# Designing a Nanobody Against a HicB-Family Antitoxin

A single methionine stands out on this target. It sits on a helix crowded with acidic residues, a greasy spot ringed by negative charge, and a binder has to satisfy both at once. The target is a type II toxin-antitoxin system HicB family antitoxin from Paenibacillus, possibly just one domain of it. HicB proteins are known for neutralizing their partner toxin, HicA.

The binder is a nanobody, a single antibody domain that reaches its target mainly through three loops, CDR1 to CDR3. Every complex here was predicted by computer, and each change was judged from those models, not from a laboratory measurement.

Target sequence: MQDIKFQVLFEIDQSEKNVTAYIPALRLGAKGDTIEEARENALDLIEMEYEAALSQGRQIPQHTAFMEVLTMPAKKTINI

Starting nanobody: QVKLEESGGGLVQAGGSLRLSCAASGRTSSILVMGWFRQTPGKERELVAAIRLSSGSAHYADSVKGRFTISRDNAKSTVYLQMNSLKPEDTAVYYCAARDAVIKALYWGPGTQVTVSS

In silico complex, binder last:
């Protein structure tokens, strides 16, 4: 049986000292005080949505997002 | 087995509030996460809010953030959904769900209708 994979974006908020785990395929986010807690909470959401989708005979889209680094020119410094 | 019973649904005017309750009974020791889904005719059930019972950590769909609050009372094996600033788009059947960590499946309540009139 093949594992089902979900993409998760973790954002660290150093000022609030929390972590957000966003799941693009579900358009849902979870929070935690640590990365590990946010991951556990994200897995809870994933498992609830997956079991709900199975009960309804539907599929959840997977691999719906990607991360890309875009470059823009910075203003030039005229002197040091 | 686990039995879930929702209450608190009904008819309310737009801008109003409702509080849903979901009482869990039976073998609840393996239930670690509970939540609320909603469904309109012809559409899929969508997760509205979920809470980890041990920590009280709550999570919300974007469409309800800032308006809905999920909470729990572990002594009563009950979760609540406080729904404020209700909109006609919130009209749906609201289902309580509980995930059993041992069997890795959801228990569902029978659902309670929420109708928001304009």

Numbering simply counts along each chain. The methionine is the target's Met48, and its acidic neighbors on the helices include Glu40, Asp44, Glu47, Glu49 and Glu51. In the starting model, the binder's Val33, Phe37 and Leu106 rested against Met48. Binder Arg52 formed a salt bridge with target Asp44, and binder Arg99 formed one with target Glu47. Binder His59 lay over target Ala30, Asn41 and Leu45, while binder Glu44 paired with target Arg58 at the edge. This design was the first baseline.

## Gly35Asp

The first mutant replaced Gly35, in CDR1, with aspartate. Computed binding went down sharply, and the baseline stayed as it was. Gly35 had made only slight contact with target Met48. With aspartate there, the model no longer settled on a reliable way of docking, so there were no new contacts to read. A likely reason is that a bulkier, negatively charged side chain suits neither Met48 nor the acids around it.

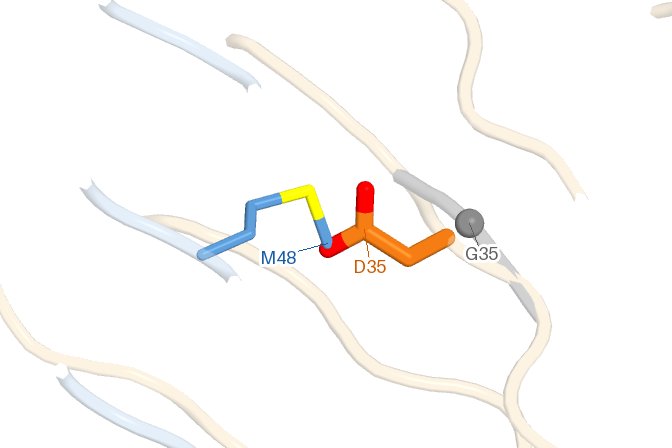
Gly35Asp placed in the earlier pose near target Met48, with the old side chain in gray, the new one in orange and the target in blue. Each close-up shows one of several predicted models, with close polar atoms joined by dashes; a bond that most other predictions lack is treated as absent in the text.

## Ile103Thr

Ile103 sits in CDR3, and this change made it threonine. Computed binding went up, so the mutant became the new baseline. Neither side chain had a steady contact with the target, which means the gain can't be read from the position itself. Elsewhere, His59 gained a hydrogen bond to the backbone of target Lys31, and Asp62 gained one to target Tyr22. Leu47 lost its contact with Glu49, and Ser57 lost its hydrogen bond to Glu37. How a distant threonine would lead to these shifts is not clear from the contacts.

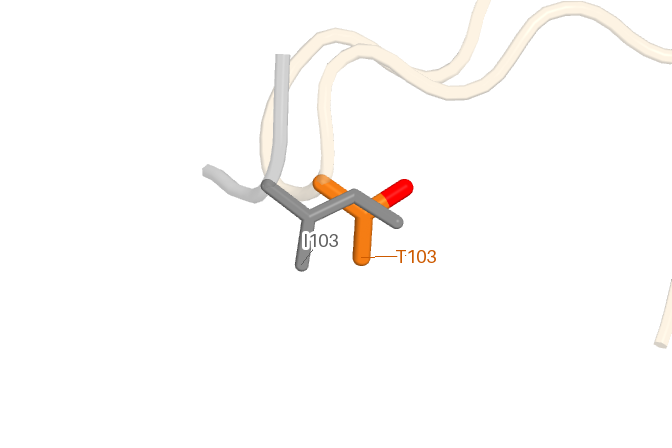
Ile103Thr in CDR3, with no target residue close enough to be shown.

## Gly35His and Ser57Lys

This mutant carried two changes: Gly35 in CDR1 became histidine, and Ser57 in CDR2 became lysine. Computed binding dropped a long way, and the baseline was kept. Before the changes, Gly35 lightly touched target Met48, and Ser57 lightly touched target Glu37 and Asn41. Afterward, no dependable docked arrangement emerged. Histidine, like aspartate before it, is much larger than glycine, so crowding at position 35 is a plausible cause. Because the changes came together, though, the share owed to Ser57Lys is unknown.

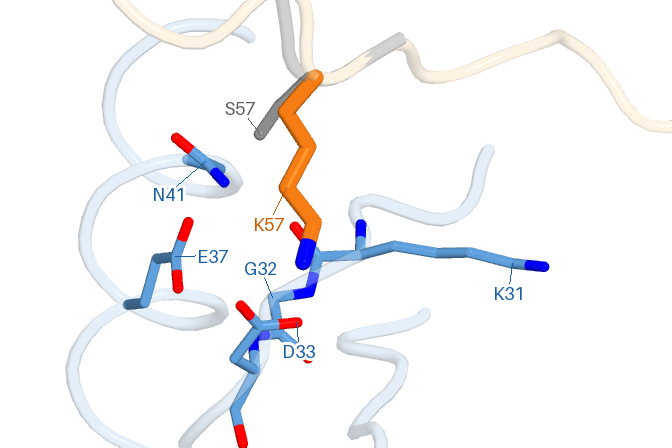
Ser57Lys placed in the earlier pose, near target Lys31, Gly32, Asp33, Glu37 and Asn41.

## Leu106Tyr

Next, Leu106 in CDR3 became tyrosine. The result was a large fall in computed binding, and the baseline did not change. Leu106 had rested on target Met48, Glu51 and Ala52, supplying a compact, greasy contact. The tyrosine version gave no trustworthy pose. Tyrosine is larger and carries a polar hydroxyl, so it may simply have been a poor fit for a space filled by leucine.

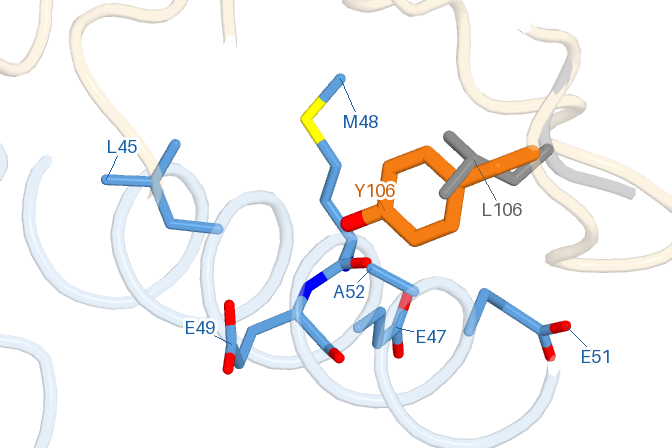
Leu106Tyr placed in the earlier pose, near target Leu45, Glu47, Met48, Glu49, Glu51 and Ala52.

## Ala58Gly

Ala58, in CDR2, lost its small methyl side chain and became glycine. Computed binding went up, and this mutant was carried forward as the baseline. Neither residue had a steady contact with the target, and no contact elsewhere was clearly won or lost. Glycine does give a loop more freedom, but nothing in the model shows that this was the cause.

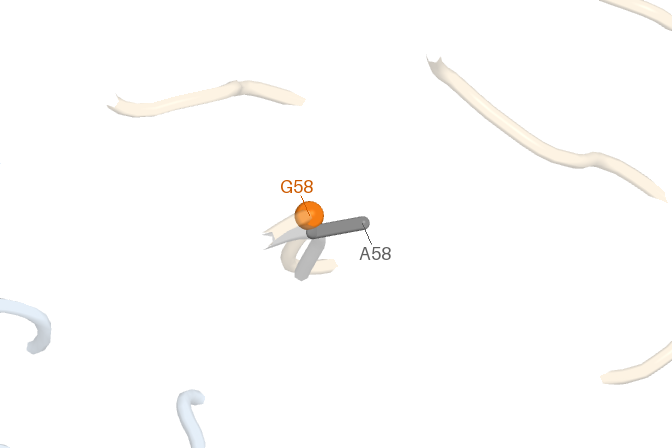
Ala58Gly in CDR2, with no target residue close enough to be shown.

## Arg99Tyr

Here the CDR3 residue Arg99 became tyrosine. Computed binding sank far below the baseline, which remained in place. Arg99 had formed a salt bridge with target Glu47 and also lay against Met48. With tyrosine, the prediction lost its confident docking. Tyrosine can cover a methionine, but it has no positive charge to offer a glutamate, and that missing charge probably mattered.

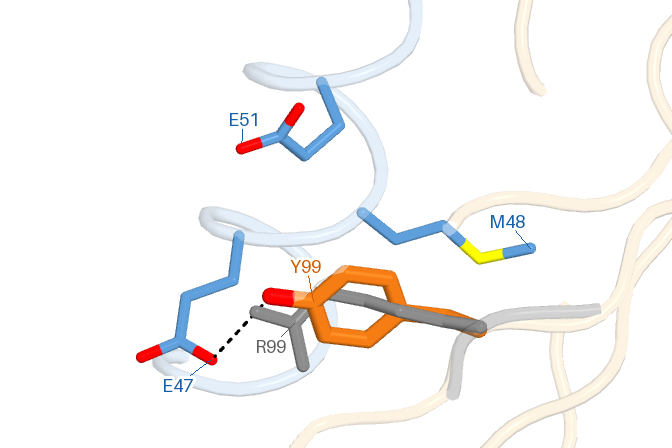
Arg99Tyr near target Glu47, Met48 and Glu51.

## His59Lys

His59, in CDR2, was changed to lysine. Computed binding fell heavily, leaving the baseline untouched. The histidine had covered target Ala30, Lys31, Asn41 and Leu45, and its side chain had hydrogen-bonded to the backbone of Lys31. No reliable pose survived the change. The likeliest problem is charge: a lysine here would sit close to the target's own Lys31, and like charges repel.

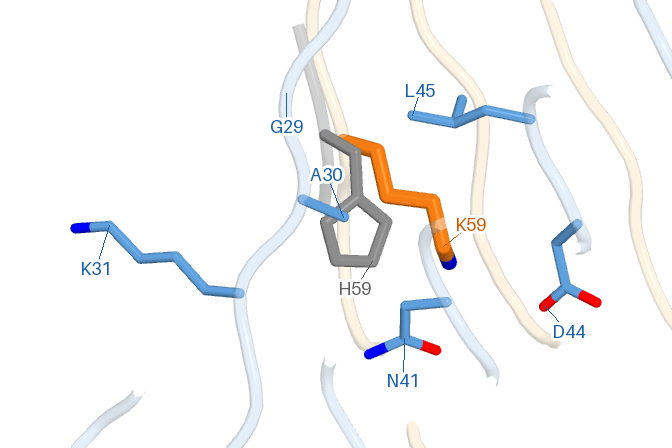
His59Lys near target Gly29, Ala30, Lys31, Asn41, Asp44 and Leu45.

## Ala50Gly and Leu106Ile

Two changes were made together: Ala50 in CDR2 became glycine, and Leu106 in CDR3 became isoleucine. Computed binding went down by a wide margin, so neither was kept. Ala50 had made slight contact with target Leu45 and Met48, while Leu106 had rested on Met48, Glu51 and Ala52. The docked arrangement again became unreliable. Isoleucine is as greasy as leucine but branches differently, so shape may count at position 106. Ala50Gly could equally have done the damage, and this pair cannot separate them.

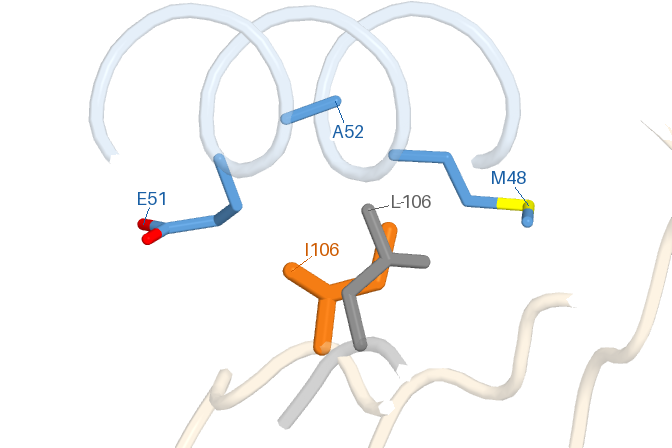
Leu106Ile placed in the earlier pose, near target Met48, Glu51 and Ala52.

## Val33Asn and Met34Leu

This mutant altered two neighbors in CDR1: Val33 became asparagine and Met34 became leucine. Computed binding went up, and the pair joined the baseline. Val33 had touched target Asp44 and Met48. Asn33 kept both contacts and added a hydrogen bond to Asp44, a sensible match for a polar side chain beside an acid. Position 34 made the same slight contact with Met48 as before. Elsewhere, Leu47 regained its contact with Glu49 and added a backbone hydrogen bond to it, while Ala50 settled against Met48. The new hydrogen bond is an appealing explanation, but the two changes were never tested apart.

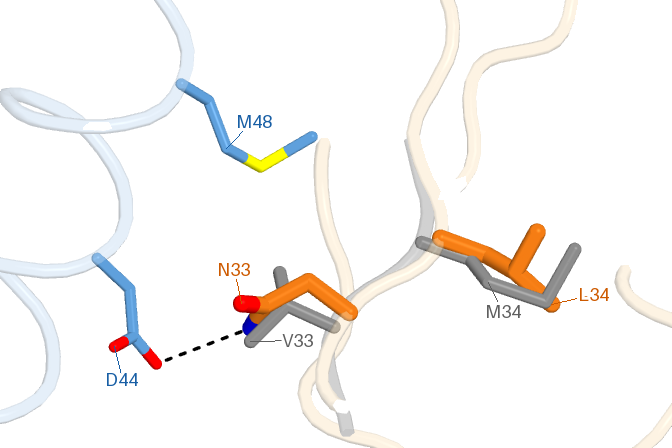
Val33Asn and Met34Leu near target Asp44 and Met48.

## Arg52Gln

In CDR2, Arg52 became glutamine. Computed binding went down sharply, and the baseline stood. Arg52 had formed salt bridges with target Glu40 and Asp44. Gln52 made only faint contact with Asn41 and Asp44. The hydrogen bond from Asn33 to Asp44 also disappeared, as did Leu47's contact with Leu45 and its backbone hydrogen bond to Glu49. Glutamine is polar but uncharged, so the loss of positive charge between two acids is the probable cause.

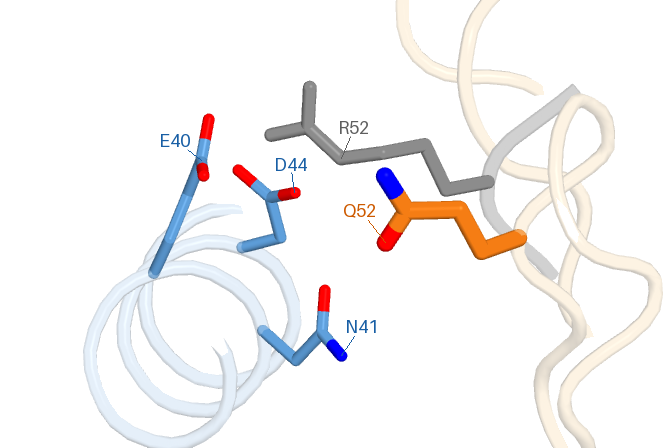
Arg52Gln near target Glu40, Asn41 and Asp44.

## Ser57Asn

Ser57, also in CDR2, became asparagine. Computed binding was essentially unchanged, and the baseline was retained. The serine had lightly touched target Lys31 and Asn41, while the asparagine lightly touched Glu37 instead. Trading one small polar residue for another at a loose contact would be expected to matter little.

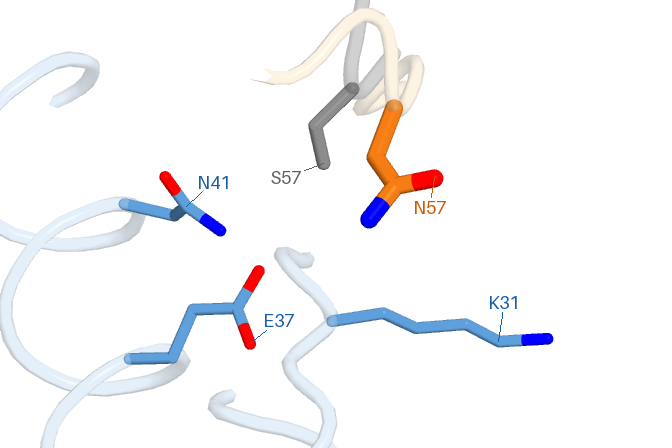
Ser57Asn near target Lys31, Glu37 and Asn41.

## Arg52His

This time Arg52 became histidine. Computed binding again fell far, and the change was not kept. Both salt bridges, to target Glu40 and Asp44, were gone, leaving faint contact with Asn41 and Asp44. Asn33 also lost its hydrogen bond to Asp44 and its contacts with Asp44 and Met48. Histidine is mostly uncharged at neutral pH, so it probably could not replace arginine's steady positive charge.

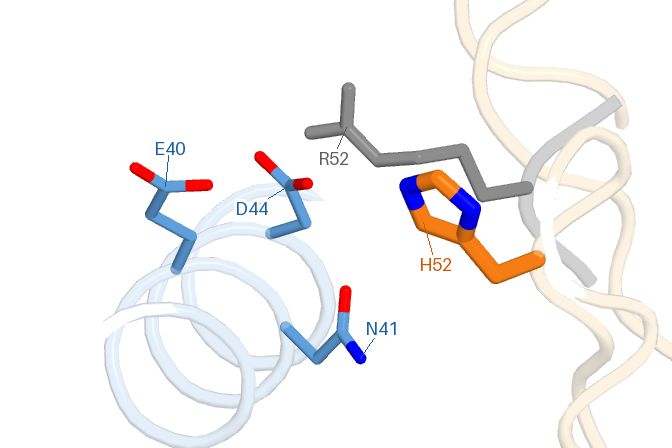
Arg52His near target Glu40, Asn41 and Asp44.

## Arg52Lys

With lysine at position 52, computed binding held level with the baseline, which was left as it was. Lys52 kept the salt bridge with target Asp44 and gained a hydrogen bond to Asn41, though it gave up the one with Glu40. Leu47 lost its contact with Leu45. Lysine keeps the positive charge that glutamine lacks and histidine mostly lacks, which fits the different results at this position.

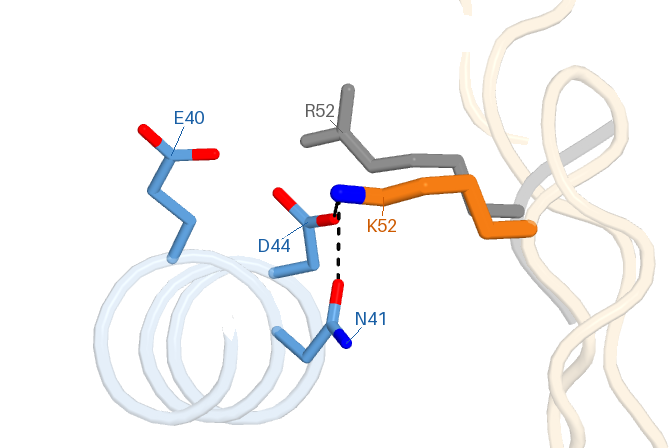
Arg52Lys near target Glu40, Asn41 and Asp44.

## Arg99Tyr, on the newer baseline

The same CDR3 change was now made in the background that carried Asn33 and Leu34. Computed binding went down, clearly though less drastically than before, and the baseline held. Here Arg99 had formed salt bridges with both Asp44 and Glu47 of the target. Tyr99 still docked, touching Met48 and Glu51, but both salt bridges were lost, along with Leu47's contact with Leu45. As before, greasy contact seems not to have made up for the missing charge.

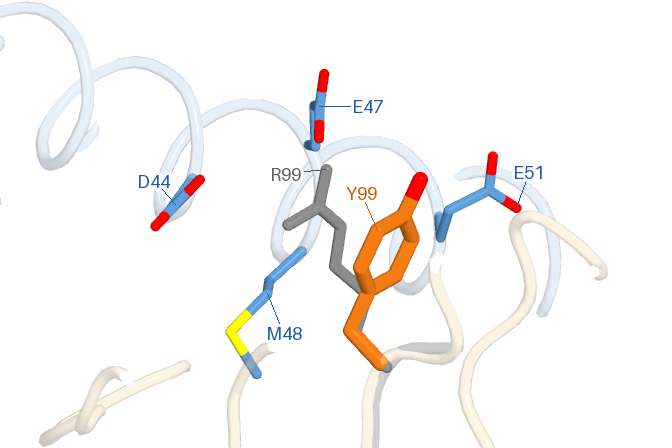
Arg99Tyr in the newer background, near target Asp44, Glu47, Met48 and Glu51.

## His59Ile

His59 in CDR2 became isoleucine. Computed binding dropped steeply, and the baseline was kept. His59 had hydrogen-bonded to target Asn41 and to the backbone of Lys31. Ile59 kept only the contacts with Ala30 and Leu45. New hydrogen bonds did appear elsewhere, from Arg45's backbone to Gln56 and from Ser57 to Glu37, but Leu47 lost its contact with Met48 and its backbone bond to Glu49. A purely greasy side chain cannot form the hydrogen bonds that histidine made, which likely explains much of the drop.

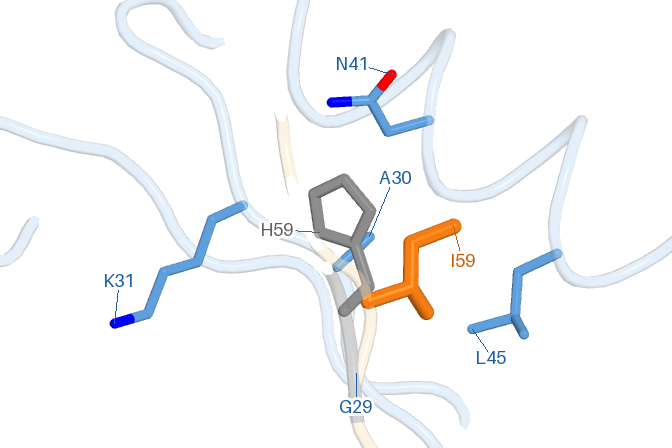
His59Ile near target Gly29, Ala30, Lys31, Asn41 and Leu45.

## His59Asn

Finally, His59 became asparagine. Computed binding stayed about where it was, and the baseline did not change. Asn59 kept the hydrogen bond to the backbone of target Lys31 and the contacts with Ala30 and Leu45, while losing those with Asn41. It is polar and uncharged, unlike isoleucine on one count and lysine on the other, which may be why it was tolerated.

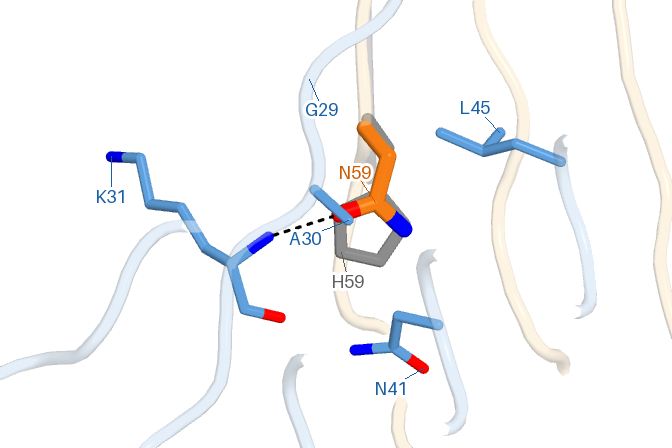
His59Asn near target Gly29, Ala30, Lys31, Asn41 and Leu45.

## The final design

The best design was therefore the baseline set by Val33Asn and Met34Leu, which also carried Ile103Thr and Ala58Gly. Its computed binding was far above that of the starting nanobody, and its predicted pose was a confident one.

Final nanobody: QVKLEESGGGLVQAGGSLRLSCAASGRTSSILNLGWFRQTPGKERELVAAIRLSSGSGHYADSVKGRFTISRDNAKSTVYLQMNSLKPEDTAVYYCAARDAVTKALYWGPGTQVTVSS

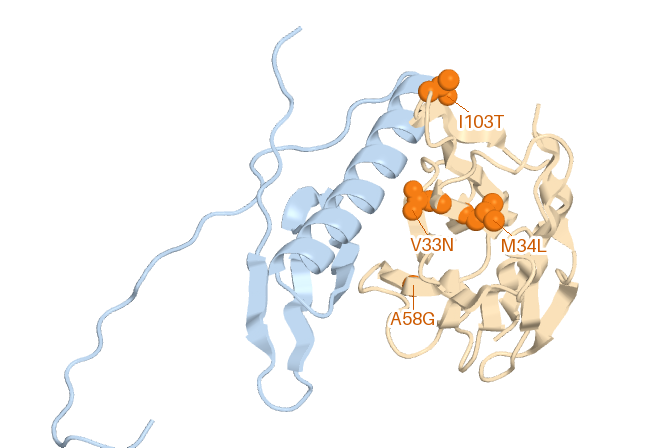
The whole final complex, with the target in pale blue, the binder in pale orange and the changed side chains as orange spheres.

## What this target wants from a binder

The predictions favor a binder that brings positive charge to the acidic helix and a compact greasy contact to Met48. At position 52, that means arginine or lysine facing Asp44, since both uncharged replacements cost a great deal. Position 99 also favors arginine, near Asp44 and Glu47; tyrosine fell short in both backgrounds, and lysine was not tried there.

Leucine is the safest choice at position 106, against Met48, Glu51 and Ala52. Tyrosine did poorly there, while the evidence against isoleucine is clouded by its companion change. Position 59 favors an uncharged polar side chain that can hydrogen-bond to the backbone of Lys31: histidine or asparagine, not lysine or isoleucine.

Position 35 appears best left as glycine, although only aspartate was tested there alone. Asparagine at position 33 looks promising for its hydrogen bond to Asp44, but its benefit was never separated from that of Leu34. Position 57 is more forgiving, at least of serine and asparagine.

What the models advise against is losing positive charge opposite the acids, adding it beside Lys31, or crowding the binder's surface near Met48. Threonine at 103 and glycine at 58 also raised computed binding without touching the target, a reminder that contacts alone do not explain every gain.